Q: The target is a carrier domain-containing protein from a Verrucomicrobiota bacterium.

Target sequence: MNDPENIVAAIYRAVDWINGELPRDRQLIKTTETRLLGSQSVLDSMHLVSLIVTIEREVEDAFGVALTLADERALSMKESPFRSIQSLADYIGILIIDARNG

Starting nanobody sequence: QVQLQESGGGLVQAGGSLRLSCAVSGSGFYVSNMGWYRQAPGKQREFVASISYLGSTNYRDSVKGRFTISRDNAKNTVYLQMNSLKPEDTAVYYCNAKVYRKGSPYYEYDYWGQGTQVTVSS

Folding the sequences together gives this model.
């Protein structure tokens, strides 16, 4: 069962991991409104990719579904599902259901 | 191709209730956000409510506490429960769905229904 709280929790575990690699003034704030892309994001592209790959691992551990989220084109598109934690959680929820039904 | 079909509109007395439904049909897309807008004669279309795939909701201030948006993801259907209706709620209500194409989530596409009339008499 895809519980929104469990999806957000998986994302937040990945955020906790990446924040351990960042100086305090560059750490992500754990809210669903937190931006991951665009001028309001504090992440450089290398840390963004690392975060996304870590989210893939956390999702597989929590839901048993191997997703491929890292996509260089989508990660550069400010209107993509990767633009915020909220949009990413919604997208992951969609993909988990799609993978289980297909 | 994606198609939206609203239902549930009609005539109701002030204080009454209506439930709107909007089903999204088609293939090749993921449906992300869904919502309701309305347009009264001589006015611009205005936002009423929205709901994300995981259930996060937003409401126009004037409908908070009276209207409830919900969705059934298995049916790709969004609902608007409208309680304590007032004459100022009279409008054509339009369903909106935002989608991504499967396999290429680079652009968000907007689709709109044809609208359903809600008339609240005093």
């Amino acid at each position: 069962m895809n519980d929104p709280e469990n999806i957000v929790a998986a994302i937040y575990r990945a955020v906790d991991w990446i924040n351990g690699e960042l100086p305090r003034d560059r750490q992500l704030i754990k809210t669903t409104e937190t931006r991951l892309l665009g001028s309001q994001s504090v992440l450089d592209s290398m840390h963004l990719v690392s975060l996304i790959v870590t989210i893939e691992r956390e999702v597989e551990d929590a839901f048993g579904v191997a997703l491929t989220l890292a996509d260089e084109r989508a990660l550069s598109m400010k209107e993509s599902p990767f633009r915020s934690i909220q949009s990413l959680a919604d997208y992951i929820g969609i993909l988990i259901i799609d993978a289980r039904n297909g | 191709q994606v198609q939206l079909q609203e239902s549930g509109g009609g005539l109701v007395q002030a204080g009454g209730s209506l439930r709107l439904s909007c089903a999204v049909s088609g293939s090749g897309f993921y449906v992300s956000n869904m919502g309701w807008y309305r347009q009264a004669p001589g006015k611009q279309r205005e936002f009423v409510a929205s709901i994300s795939y995981l259930g996060s909701t937003n409401y126009r201030d004037s409908v908070k506490g009276r209207f409830t948006i919900s969705r059934d993801n298995a049916k790709n259907t969004v609902y608007l429960q409208m309680n304590s209706l007032k004459p100022e709620d009279t409008a054509v209500y339009y369903c909106n769905a935002k989608v991504y194409r499967k396999g290429s989530p680079y652009y968000e596409y907007d689709y709109w229904g044809q609208g359903t009339q809600v008339t609240v008499s005093s």

A: The structures and outcomes here come from a structural model, so they are plausible predictions that no measurement has confirmed.

Q: Numbering each chain sequentially, what happens when the binder takes Y53H and L54D in CDR2, and P105F in CDR3?

A: The result is a large predicted loss, and the model cannot place the binder reliably. L54 originally rests against target P4, I7, A89 and D90. Aspartate would bring a negative charge to this mostly nonpolar patch, right beside D90, though any of the changes could be responsible.

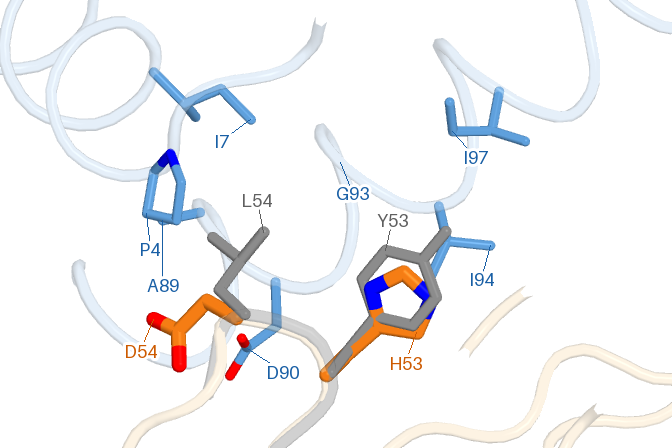
L54D and Y53H are laid onto the earlier pose near target P4, I7, D90 and I94, with old side chains gray, new ones orange and target residues blue. In every panel, a dashed line is a polar contact in that particular model; the text goes by what most predictions agree on, which may be fewer bonds.

Q: What about Y53H with L54Y?

A: This is also a large predicted loss, with no dependable pose. Binder Y53 lies along a target helix at D90, G93 and I94. The smaller, more polar histidine may cover it poorly, but the bulky tyrosine at 54 could share the blame.

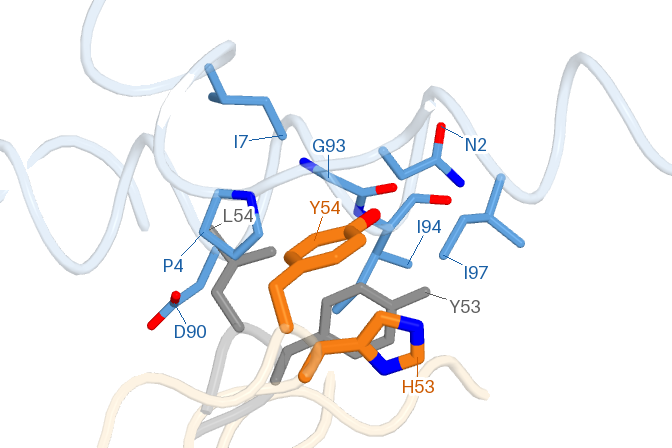
L54Y and Y53H are shown near target P4, I7, D90 and I94.

Q: And S52R, L54Y and Y106W?

A: A large loss is predicted, and the placement is uncertain. Binder S52 hydrogen-bonds to target D90, while Y106 touches target R73 and A74. Arginine complements D90 in charge but may be too long for the space, and both other changes add bulk too.

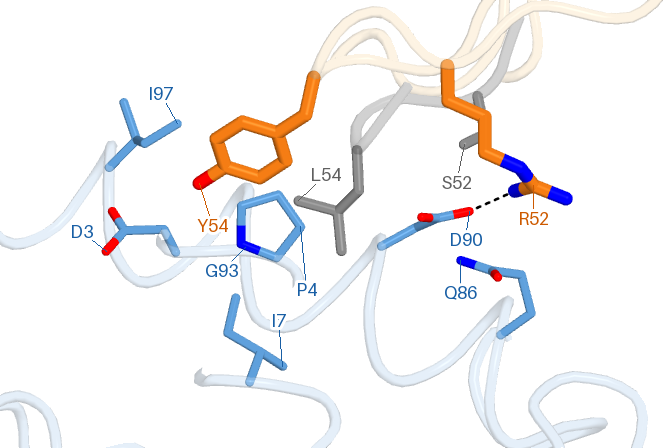
L54Y and S52R appear with target P4, I7, Q86 and D90.

Q: How does Y53F fare with S104D and Y106S in CDR3?

A: It gives a predicted gain and becomes the baseline. The pose shifts, and F53 keeps the old ring's contacts while reaching target I97, a nonpolar neighbor that plausibly suits a ring without a hydroxyl. Binder S106 hydrogen-bonds to target R73, and D104 grazes target D98. Binder Y30 also reaches I97, and Y100 moves from target P81 to M77. No single change can take the credit.

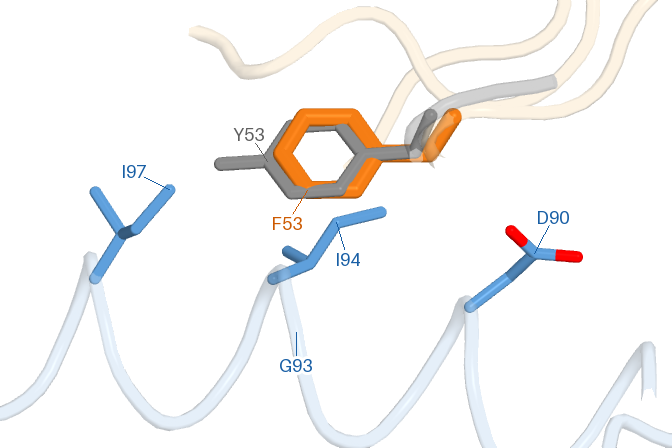
Y53F is shown beside target D90, G93, I94 and I97.

Q: What do G28N and N33D in CDR1 do alongside S106Y?

A: They bring a large predicted loss. Binder D33 sits close to target D90, where like charges probably repel, and N28 makes no lasting contact. Y106 hydrogen-bonds to target D71 and touches more surface than serine, but binder Y30 leaves target I97 and Y100 leaves M77.

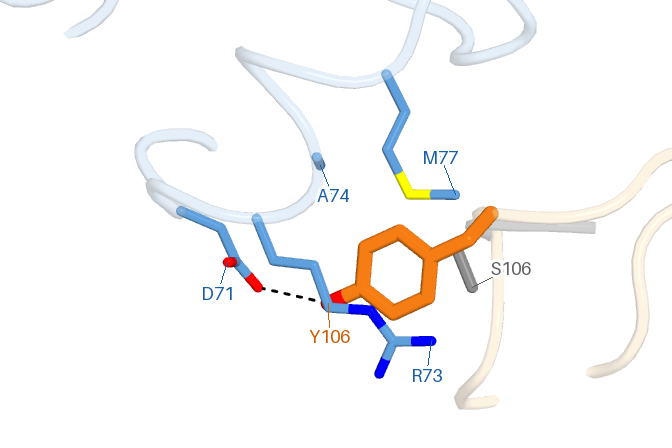
S106Y is shown near target D71, R73, A74 and M77, with the old binder laid onto the new pose.

Q: What comes of Y30F, L54M and Y100R?

A: The design is a predicted loss. Binder F30 keeps its packing but lacks the hydroxyl that bonded to target D98. M54 no longer touches target I7, and R100 gives up target M77 while putting a charge beside I94. Each could contribute.

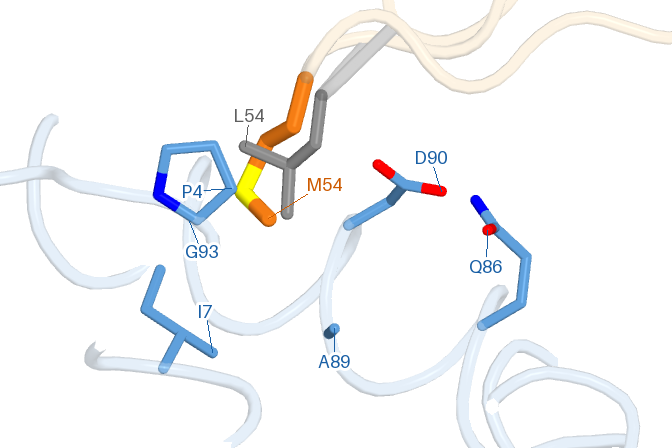
L54M appears among target P4, I7, A89 and D90.

Q: Suppose the changes are Y30R, S52Y and F53Y.

A: The prediction is a large loss, without a trustworthy pose. Arginine at 30 might pair with target D98, but it removes the ring lying against target I94 and I97. Tyrosine at 52 may also crowd the spot where serine bonds to target D90.

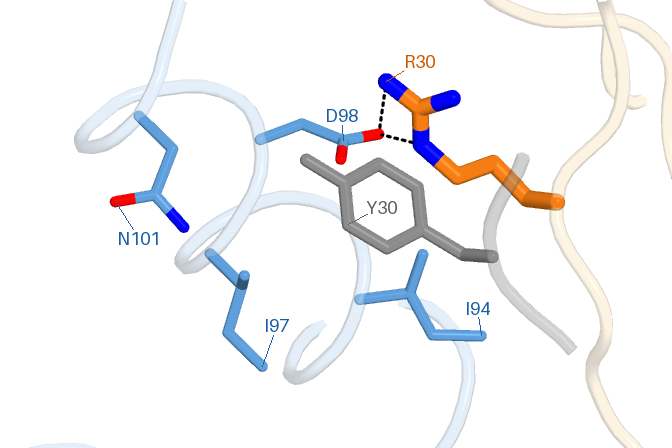
Y30R is shown near target I94, I97, D98 and N101.

Q: What about S52P and D104N?

A: That pair produces a large predicted loss. Proline has no hydroxyl, and binder position 52 drops from a hydrogen bond with target D90 to a glancing contact. N104 only brushes target R73. The pose shifts, taking binder Y30 off target I97 and Y100 off M77.

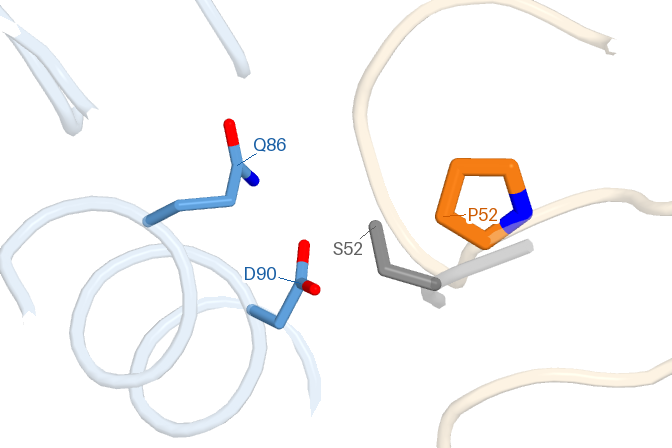
S52P is shown beside target Q86 and D90.

Q: How do Y100W, G103H and D104Y perform in CDR3?

A: They amount to a predicted loss. In a shifted pose, the larger W100 retains target Y91 and I94 but trades M77 for P81. Binder G103's backbone hydrogen bond to target D98 disappears, as does P105's to Y91. Neither H103 nor Y104 finds a steady partner.

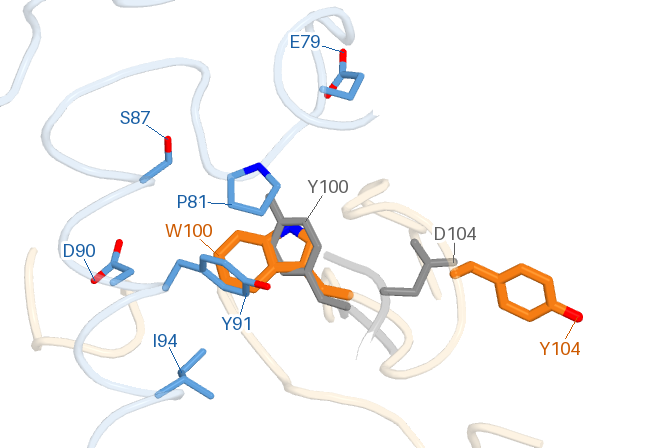
Y100W and D104Y appear near target P81, Y91 and I94, with the old binder laid onto the new pose.

Q: And F53Y with S106G?

A: Here the model predicts a large loss. Binder Y53 makes a backbone hydrogen bond to target D90 but loses I97. G106 has no side chain to bond with target R73 and may loosen CDR3. Binder E108 gains a salt bridge to target R83, yet also approaches the like-charged target E79.

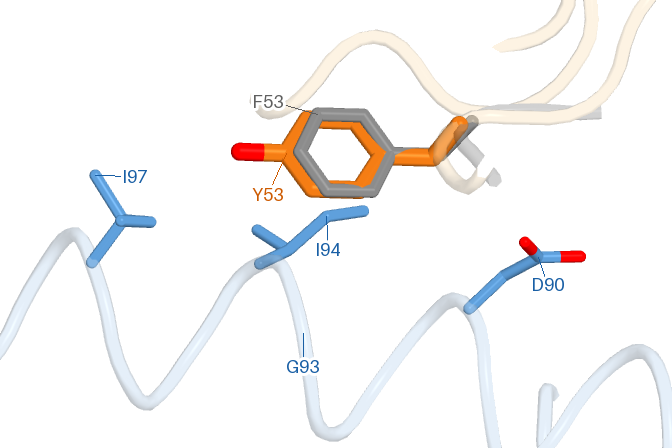
F53Y is shown against target D90, G93, I94 and I97.

Q: What follows from L54Y, K102R and D104Y?

A: A predicted loss follows. Binder Y54 keeps leucine's contacts, adds target G93 and hydrogen-bonds to the backbone of target N2, so tyrosine can fit here. R102, like the lysine, only skims target D98, and Y104 has no stable contact. The contacts do not clearly explain the loss.

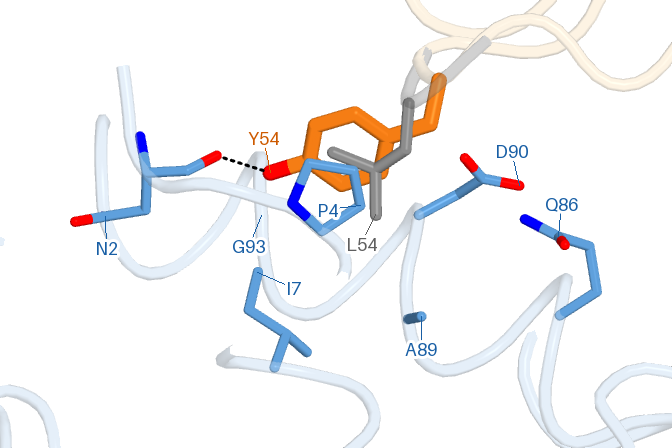
L54Y is shown near target N2, P4, I7, D90 and G93.

Q: What happens with N33S and L54A?

A: The binder suffers a large predicted loss and has no reliable placement. N33 has no steady target contact to give up, so the likelier cause is alanine being too short to cover target P4, I7 and A89. An effect of S33 on loop shape remains possible.

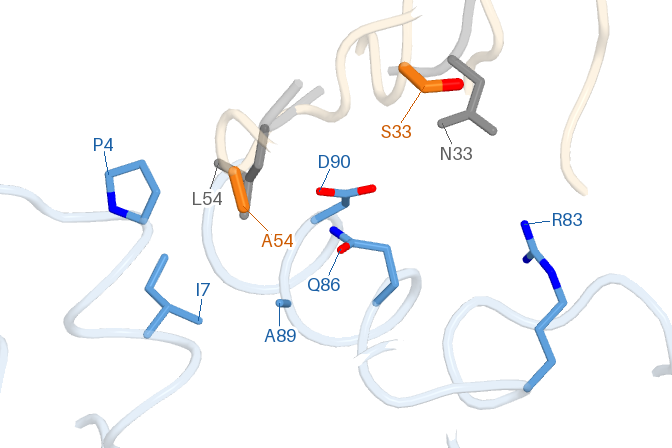
L54A and N33S appear with target P4, I7, A89 and D90.

Q: How about G28D, Y100F and P105L?

A: These yield a predicted gain and form the new baseline. Binder F100 keeps target M77, Y91 and I94, suggesting the hydroxyl is dispensable. L105 preserves the backbone hydrogen bond to Y91 and extends its packing from target L95 to D98. D28 stays clear of the target. Better nonpolar coverage may outweigh the hydrogen bonds lost from binder G103 to D98 and from S106 to target R73.

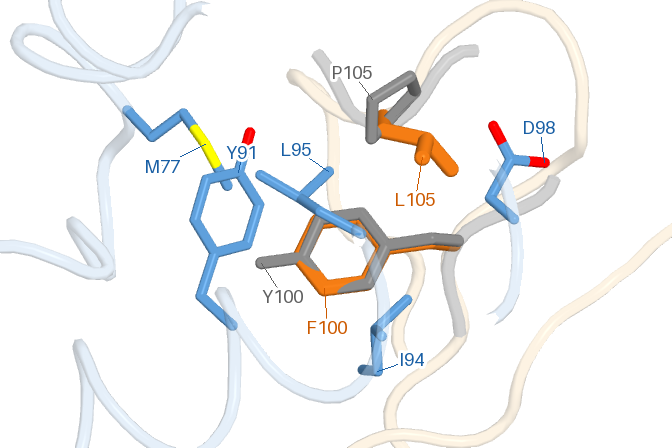
P105L and Y100F are shown beside target M77, Y91, I94 and L95.

Q: What do S32N and M34L do in CDR1?

A: The outcome is a predicted gain, and both join the baseline. Binder S32 scarcely reaches target I94, whereas the longer asparagine settles against it. L34 makes no steady target contact, so any benefit from it is probably indirect, perhaps through support of the loop.

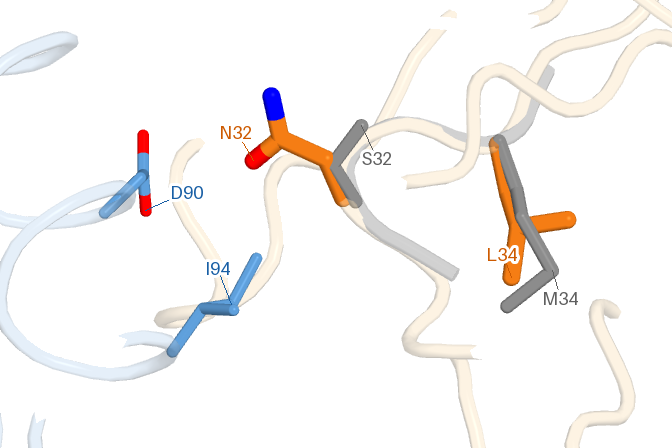
S32N and M34L appear with target D90 and I94.

Q: And Y30I, S56T and F100N?

A: The model gives a large predicted loss and cannot settle on a pose. The design removes the binder rings at 30 and 100, both of which touch target I94, along with Y30's hydroxyl for target D98. That probably matters more than the extra methyl at 56, beside target Q86.

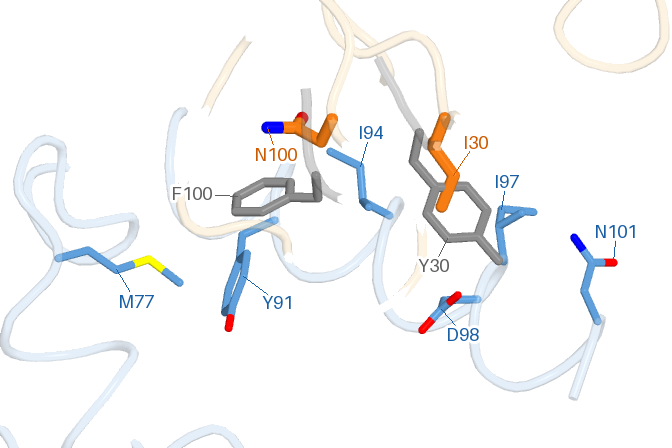
Y30I and F100N are shown near target M77, Y91, I94, I97 and D98.

Q: What is the effect of S52G, F53L and L105I?

A: It is a large predicted loss. Binder G52 cannot make serine's hydrogen bond to target D90, and L53 retains only target G93 and I94. I105 keeps target L95 but loses the backbone bond to Y91. The baseline's salt bridge between binder D104 and target R73 also goes.

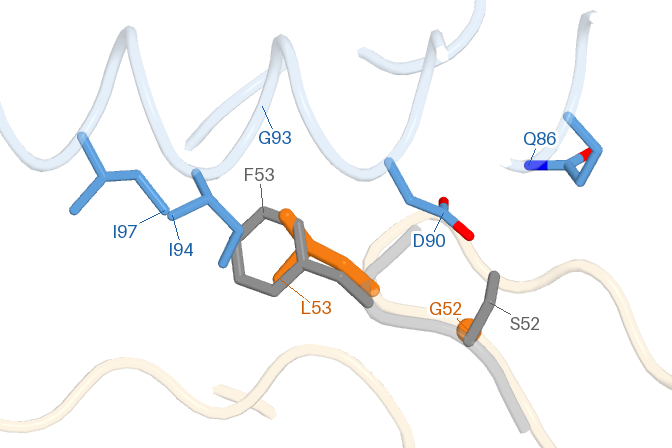
F53L and S52G are shown near target D90, G93, I94 and I97.

Q: How does the binder respond to Y30P, S56Y and L105F?

A: It takes a large predicted loss. Binder P30 holds only target I97, giving up I94 and the hydrogen bond to D98. F105 touches target Y91 and L95 but lacks the backbone bond. Y56 adds contact with target T32, apparently too little to compensate.

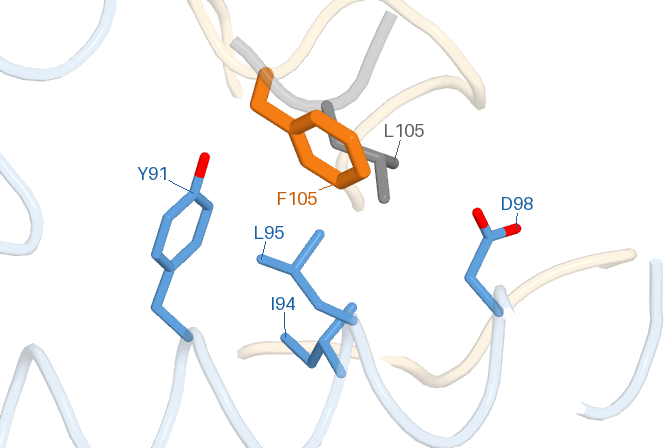
L105F appears beside target Y91, I94, L95 and D98.

Q: What about N32G, F53I and S106D?

A: A large predicted loss results, with the pose left uncertain. Glycine removes the binder side chain touching target I94, and isoleucine replaces the flat ring over target G93. Aspartate at 106 might be repelled by target D71, serine's hydrogen-bond partner in the baseline.

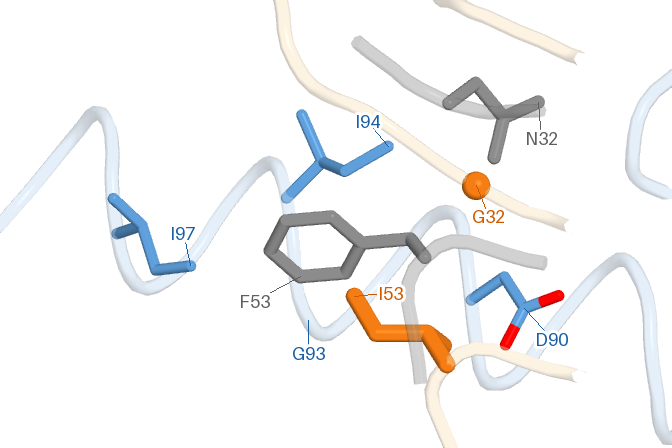
F53I and N32G are shown near target D90, G93, I94 and I97.

Q: And F53L with E108W?

A: This comes out as a large predicted loss, again without a credible pose. Tryptophan would remove binder E108's charge from beside target E79, but adds considerable bulk. Leucine at 53 probably covers the helix less well than phenylalanine, although the changes cannot be separated.

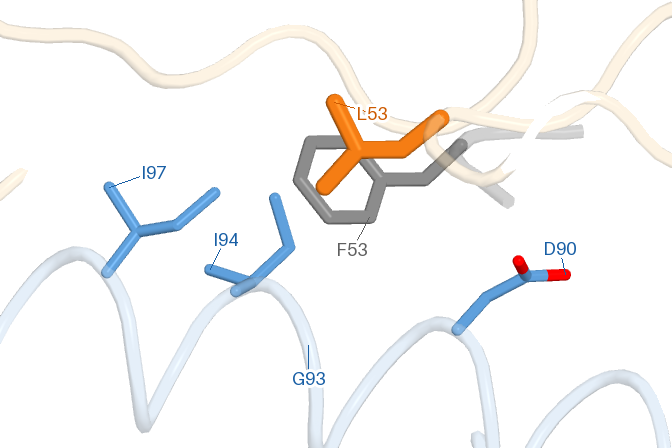
F53L is shown with target D90, G93, I94 and I97.

Q: Which design is best overall, and what does this target want?

A: The best carries G28D, S32N, M34L, Y53F, Y100F, S104D, P105L and Y106S. It is a large predicted gain over the start, with a confidently modelled interface.

Its sequence is: QVQLQESGGGLVQAGGSLRLSCAVSGSDFYVNNLGWYRQAPGKQREFVASISFLGSTNYRDSVKGRFTISRDNAKNTVYLQMNSLKPEDTAVYYCNAKVFRKGDLSYEYDYWGQGTQVTVSS

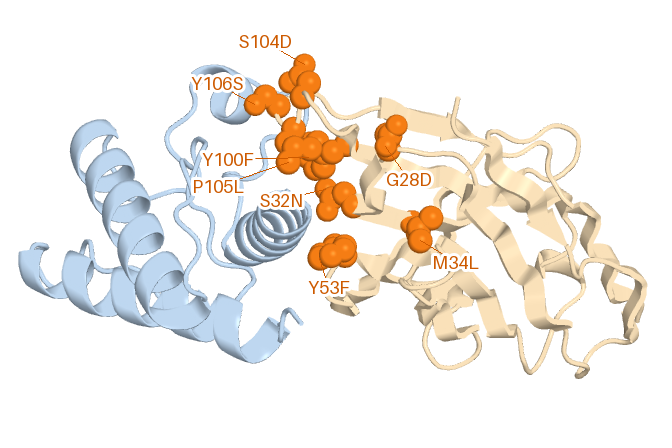
The whole final complex shows the target in pale blue, the binder in pale orange and side chains that differ from the start as orange spheres.

The predictions favor covering the target's helical surface around I94 with rings and well-fitted nonpolar side chains. On the binder, that means phenylalanine at 53 over target G93, I94 and I97, phenylalanine at 100 against M77, Y91 and I94, and asparagine at 32 beside I94. Leucine suits 54, against target P4, I7 and A89, and 105, against L95.

Polar groups hold the edges. Binder Y30 combines packing with a hydrogen bond to target D98, while the small S52 and the backbone at 53 and 54 bond to target D90. In CDR3, D104 pairs with target R73, and S106 bonds to target D71.

The predictions disfavor losing the rings at binder positions 30, 53 and 100, replacing S52, shrinking L54, and adding negative charge near target D90. Because every design combines changes, these preferences are inferences from the overall pattern.